Scientist: How does a small helical binder cover a greasy patch ringed by charged side chains without leaving any charge buried and unpaired? That is the problem posed by this CENP-V/GFA domain-containing protein from leotiomyceta.

The target is: MIYNGSCHCGTVKIQLEAESVTKAICHCLDCQKRTASAFSVNVIAPREHFKVTQGNFILPGKTKTWSYTSDSGKDYIVNFCGDCGSTLFGEPTRLPDVVSIKAGCLDNSGTNLGSMDAEVFVERRVDYLKPFEGMKQIVGMI

The starting 64-residue minibinder is: LEHMSADELDRFIDVLNPQIAELKKSKSPADQRMFYALIPLAVAAYMMFKKKRREEKEAQARHN

Colleague: It lays two helices across the site. Every structure and binding change here is computed from modelled interfaces, not measured.

Scientist: The first round swaps F35->Y on the binder's second helix, where phenylalanine rests on target P46. What happens?

Colleague: The calculation disfavors it. No reliable bound arrangement emerges, so a cost for burying the added hydroxyl is only a guess.

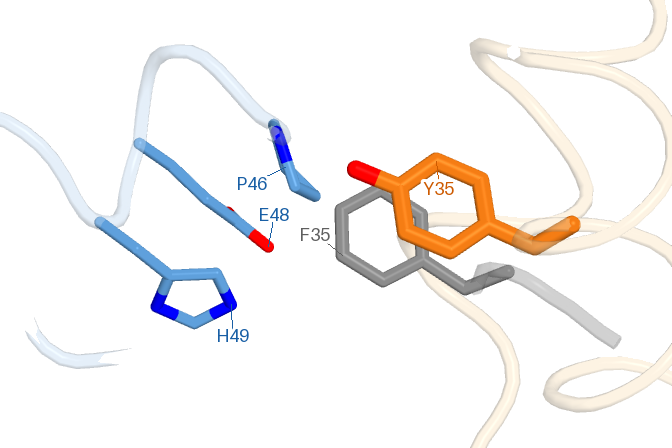
F35->Y near target P46, E48 and H49, with the old side chain gray, the new one orange and target residues blue. Here and below, any dashes link polar atoms that lie close in one sampled model; only those that persist from model to model count as bonds in the text.

Scientist: What about E2->D, at a loop position with no lasting target contact?

Colleague: Predicted binding holds level. The shorter acid finds no partner either, so E2 stays.

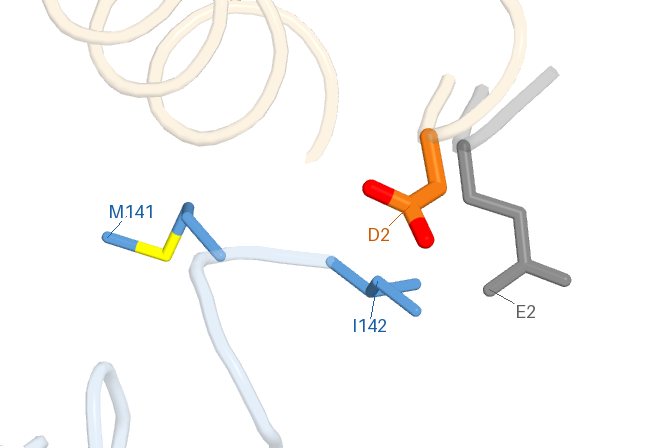
E2->D with target M141 and I142.

Scientist: Binder M48 grazes target G140 and M141. How does M48->F fare?

Colleague: It is a predicted loss. The binder's placement is uncertain, but a rigid ring may fit this edge less easily than flexible methionine.

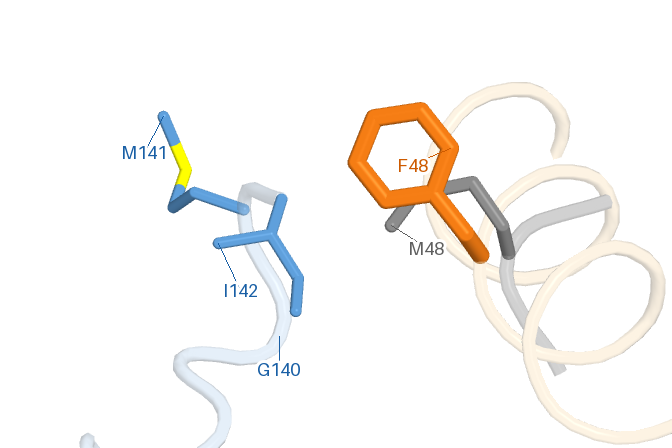
M48->F overlaid on the earlier pose, by target G140, M141 and I142.

Scientist: Now E2->R, D14->E, M47->R and K51->V together? Binder D14 pairs with target R94, while M47 and K51 both lean on target F121.

Colleague: The set is expected to reduce affinity sharply. There is no dependable structure, and no single swap can take the blame.

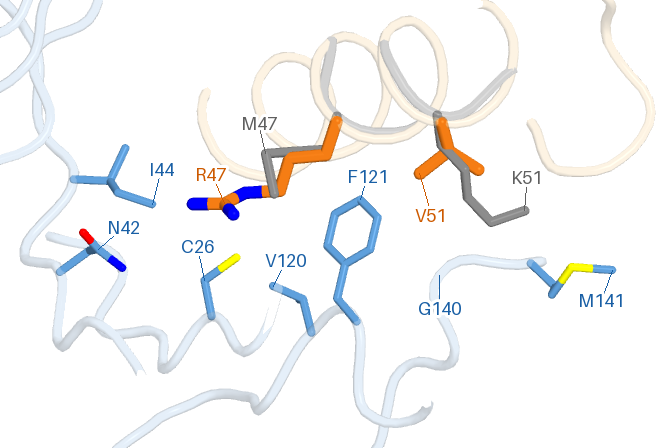
M47->R and K51->V overlaid on the earlier pose, near target I44, V120, F121 and M141.

Scientist: And D14->E alone, lengthening the acid in that salt bridge to target R94?

Colleague: That is predicted to weaken binding. The complex is unresolved, but since the charge is unchanged, the bridge probably depends on reach and geometry.

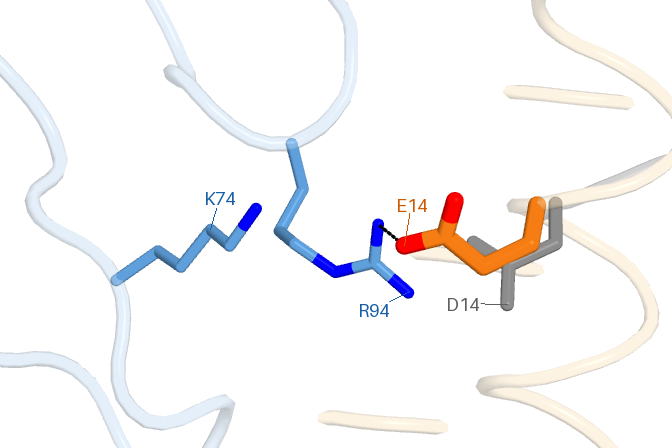
D14->E with target K74 and R94.

Scientist: Binder K50 only brushes target D30. What does K50->M do?

Colleague: It brings a predicted gain and becomes the current lead. Methionine settles against target D71 and S72, suggesting that an uncharged chain packs along this loop better than a loosely paired lysine.

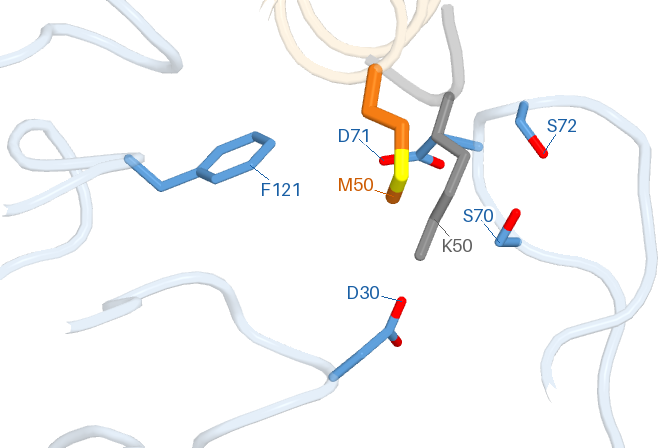
K50->M among target D30, D71, S72 and F121.

Scientist: Next is P40->K, within the second helix, where proline lightly meets target T22.

Colleague: The calculation favors it, and it is kept. Lysine hydrogen-bonds to the backbone of target V21, and binder Y36 to that of target E19. Removing proline may also steady the helix by restoring a backbone hydrogen bond.

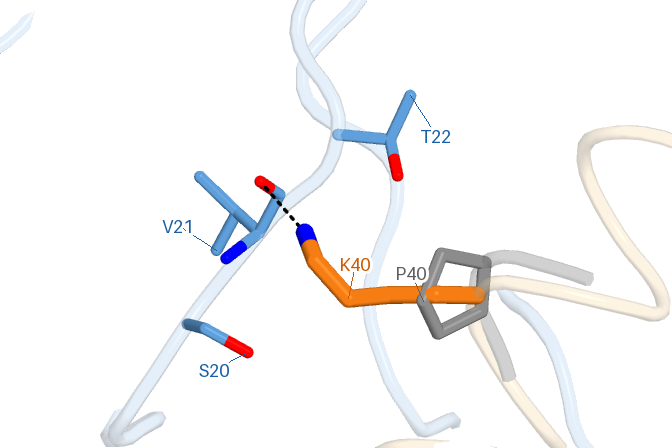
P40->K beside target S20, V21 and T22.

Scientist: What of E2->F, D10->H, D14->A and N17->D? Binder E2 skims target M141, D10 and D14 form salt bridges with target R94, and N17 hydrogen-bonds to its backbone.

Colleague: The predicted loss is large, with no trustworthy placement. Dismantling the network around that arginine is a plausible cause, though the swaps are not separated.

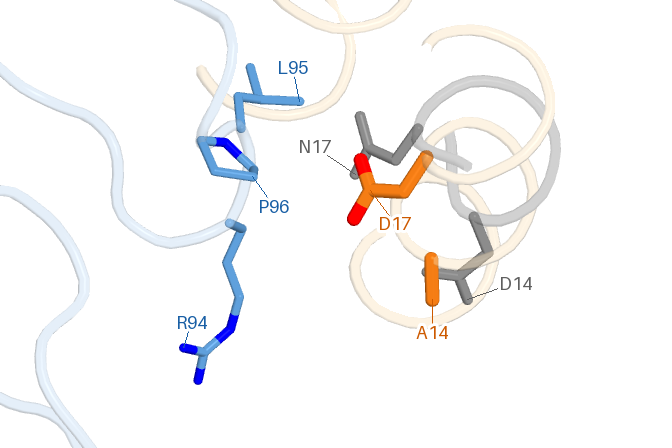
N17->D and D14->A near target R94, L95 and P96.

Scientist: Binder Q32 has no regular partner. Does Q32->K matter?

Colleague: Expected affinity hardly moves, so Q32 remains. Lysine does pair with target E19, but an exposed salt bridge may barely repay the cost of shedding water.

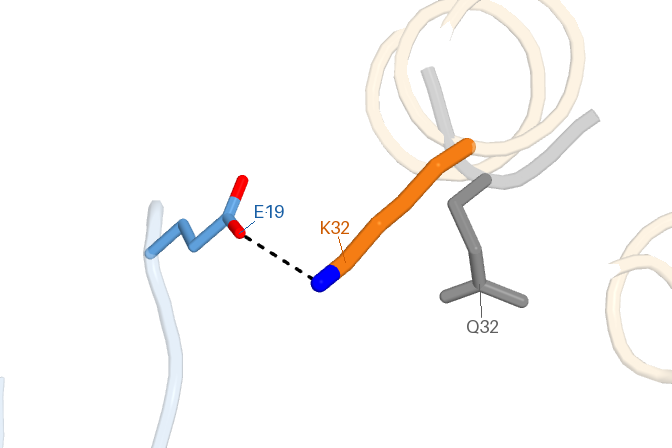
Q32->K with target E19.

Scientist: This round combines P18->A, A44->Y, M47->W and F49->L. In the current lead, P18 has no steady contact, A44 grazes target I142, M47 sits on target A24 and V120, and F49 on target S72.

Colleague: Together they are expected to enhance affinity, and all four carry forward. W47 spans target A24, I44 and V120, Y44 makes only glancing contacts, L49 still meets target S72, and binder A18 stays clear. Binder K40 loses its backbone bond. The broad indole may cover the hydrophobic patch better, and removing proline may help the first helix, but the credit is shared.

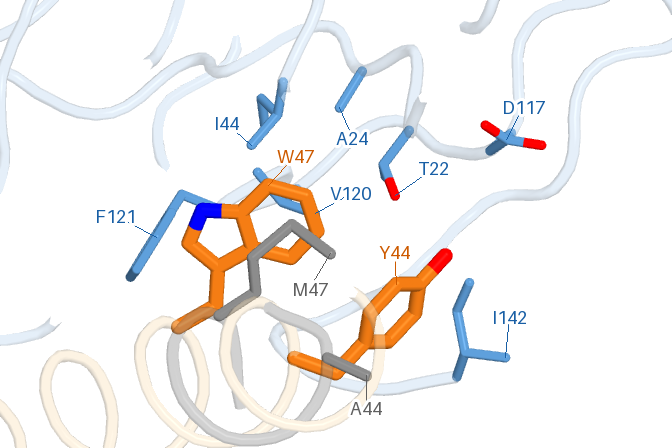
M47->W and A44->Y with target T22, A24, I44, D117 and V120.

Scientist: Then D10->Q, A42->W, V43->M and K51->I? Binder D10 and K51 pair with target R94 and E123 respectively, A42 brushes target L95, and V43 nestles against target I44 and V98.

Colleague: These are strongly disfavored by the calculation, which gives no convincing complex. Crowding at the center and lost salt bridges could both contribute.

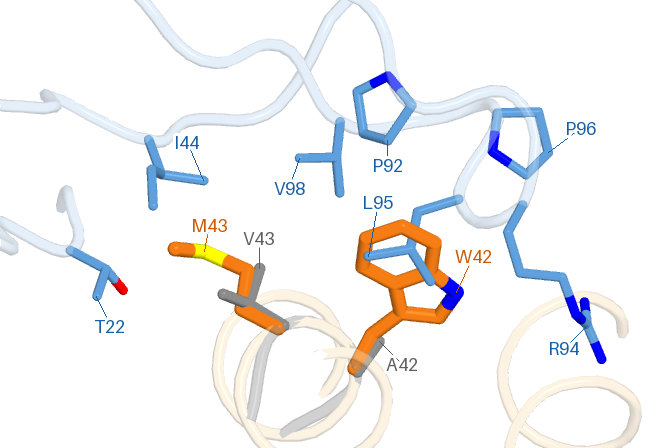
V43->M and A42->W overlaid on the earlier pose, near target I44, L95 and V98.

Scientist: How about W47->D, where the ring covers target A24, I44 and V120?

Colleague: Binding is predicted to weaken, so tryptophan stays. Aspartate merely skims target F121, and is probably too short and too charged for this nonpolar surface.

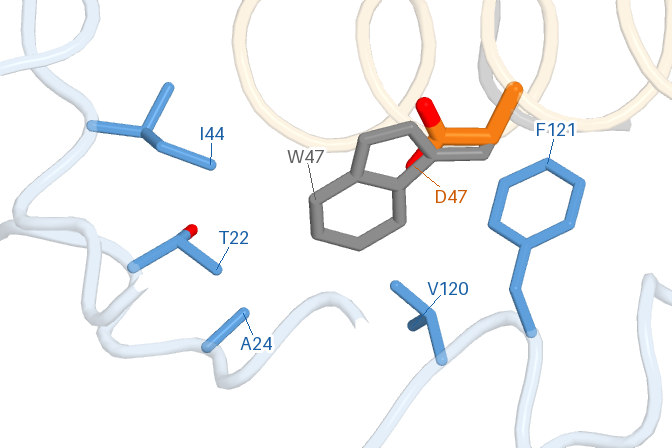
W47->D with target A24, I44, V120 and F121.

Scientist: Binder D10 holds target R94 through a backbone hydrogen bond and a salt bridge. What follows from D10->S?

Colleague: The calculation is indifferent, and D10 is retained. Serine keeps the backbone bond and adds a side-chain hydrogen bond to the arginine, which may make up for the charge.

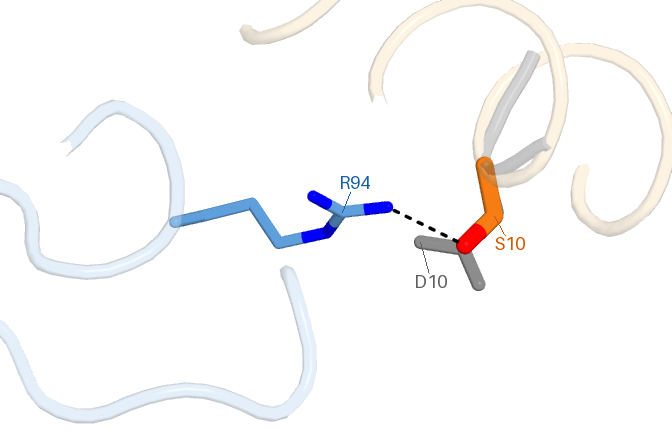
D10->S beside target R94.

Scientist: And A42->I, where alanine just reaches target L95?

Colleague: There is no appreciable predicted change, so it is not adopted. Isoleucine presses more fully on that leucine, and the contacts don't explain why this earns nothing.

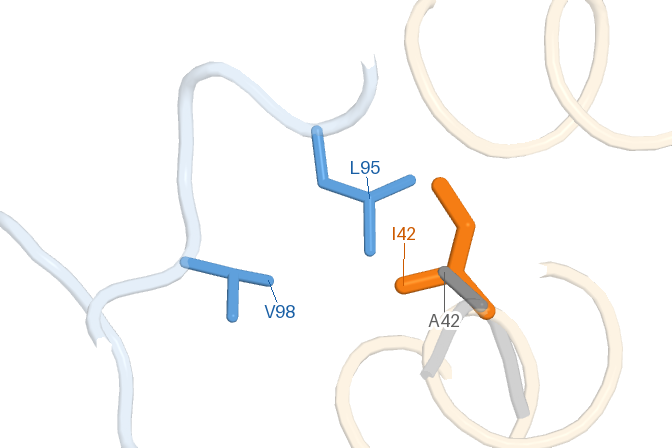
A42->I with target L95 and V98.

Scientist: Consider A18->R, Y44->A, K57->R and A59->R. Both binder alanines lack steady contacts, Y44 grazes target T22, D117, A118 and I138, and K57 pairs with target D71.

Colleague: Computed binding is about the same, and the current lead stands. R57 preserves the salt bridge, the other new arginines find no partner, and A44 makes only faint contacts.

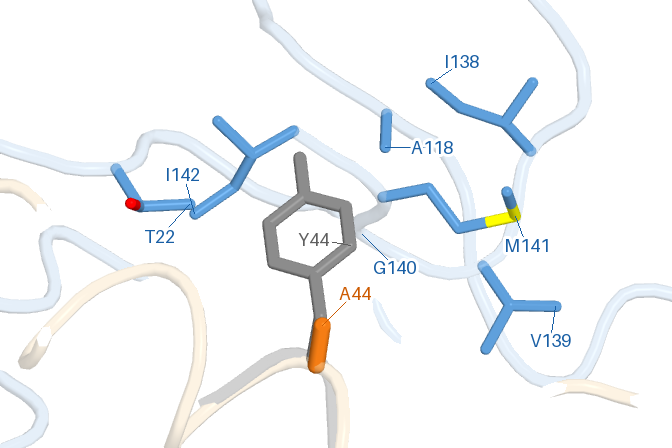
Y44->A near target T22, A118, I138 and G140.

Scientist: Binder R54 also forms a salt bridge with target D71. What does R54->I give?

Colleague: Neither a predicted gain nor a loss, so arginine remains. Isoleucine lies against target D71 and F121, perhaps trading charge pairing for comparable packing.

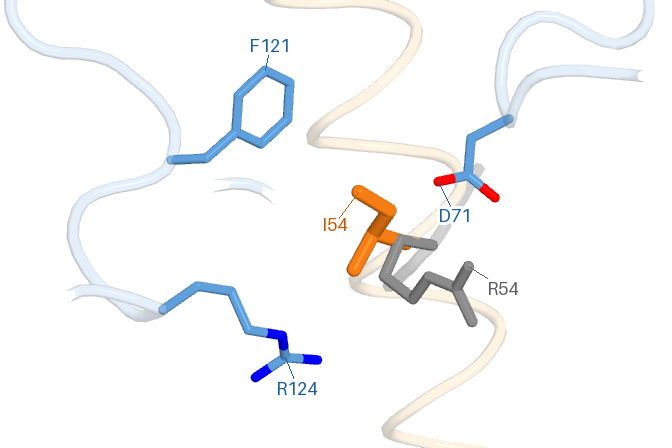
R54->I among target D71, F121 and R124.

Scientist: What about Y36->D, A42->Y, M48->Q and R54->N? Binder Y36 lies across target E19, S20 and P46, A42 and M48 brush target L95 and G140 respectively, and R54 has its bridge.

Colleague: They are expected to reduce affinity greatly. D36 retains only target S20 and the bridge at 54 disappears, although Y42 gains contacts with target D97 and V98. Binder N17 also loses its hydrogen bond. Replacing a ring with an acid near target E19 may hurt, but that swap is not isolated.

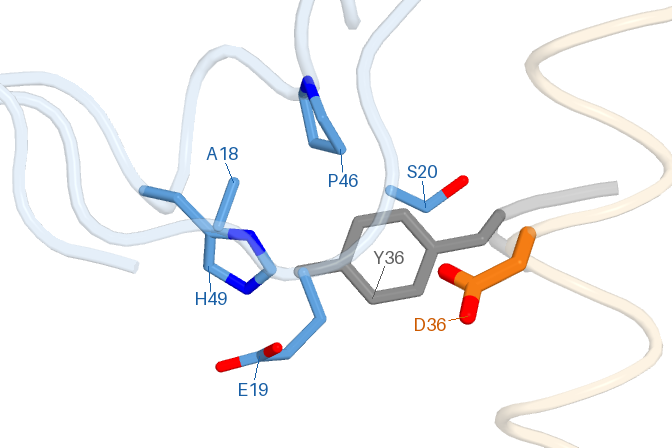
Y36->D with target E19, S20, P46 and H49.

Scientist: And Y44->A by itself, removing the light touches on target T22, D117, A118 and I138?

Colleague: Predicted affinity is essentially unchanged, and tyrosine stays. Alanine makes no lasting contact, so this ring was probably not what drove the earlier four-swap gain.

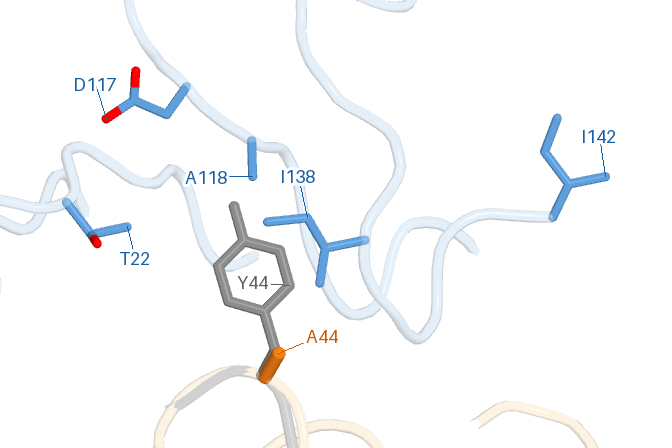
Y44->A beside target T22, D117, A118 and I138.

Scientist: How does K57->R do alone, at the salt bridge with target D71?

Colleague: The calculation has no clear preference, so lysine is kept. The bridge persists, suggesting that either positive side chain serves.

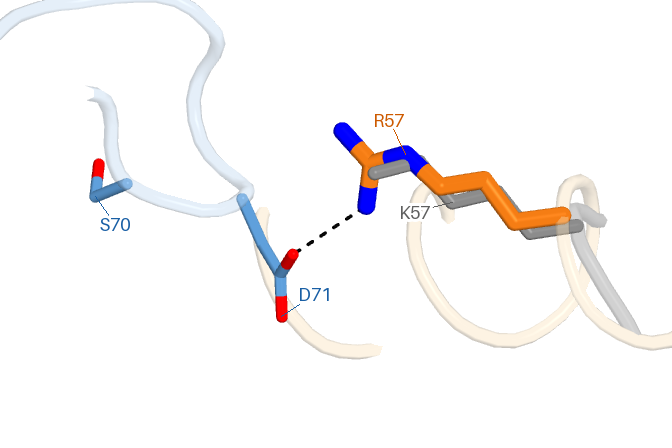
K57->R with target S70 and D71.

Scientist: Which design comes out best overall?

Colleague: The one carrying P18->A, P40->K, A44->Y, M47->W, F49->L and K50->M. It shows a large predicted gain over the start, with a confidently modelled interface.

Its sequence is: LEHMSADELDRFIDVLNAQIAELKKSKSPADQRMFYALIKLAVYAYWMLMKKRREEKEAQARHN

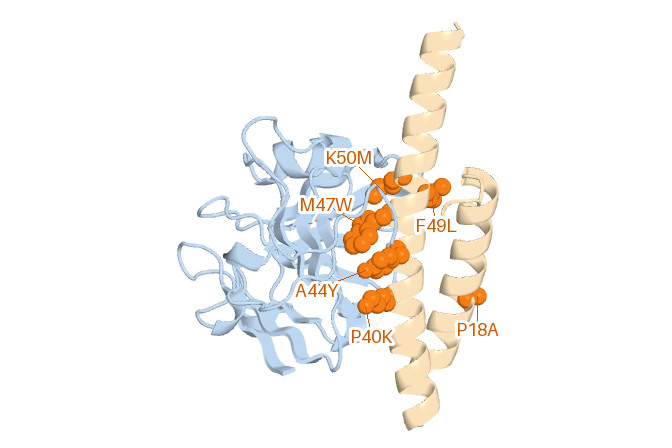
The final complex, with the target pale blue, the binder pale orange and side chains changed from the start as orange spheres.

Scientist: So what does this target want from a binder?

Colleague: The predictions favor a nonpolar face on the second helix. Binder F35, Y36 and I39 surround target P46, V43 and W47 cover the patch around target I44, and Y46 lies on target P92 and L95. Methionine at 50 suits the target's D71 and S72 loop, and lysine is preferred to proline at 40.

Around that face, they favor matched polar groups. Binder D10, D14 and N17 hold target R94, with aspartate preferred to glutamate at 14 and serine tolerated at 10. Binder K24 pairs with target D97, K51 with target E123, and R54 and K57 with target D71, though isoleucine also serves at 54.

They argue against aspartate at 47, tyrosine at 35 and phenylalanine at 48. Large aromatics at 42 are suspect, but appear only alongside other swaps. An added contact alone, as at 32 or 42, need not improve predicted binding.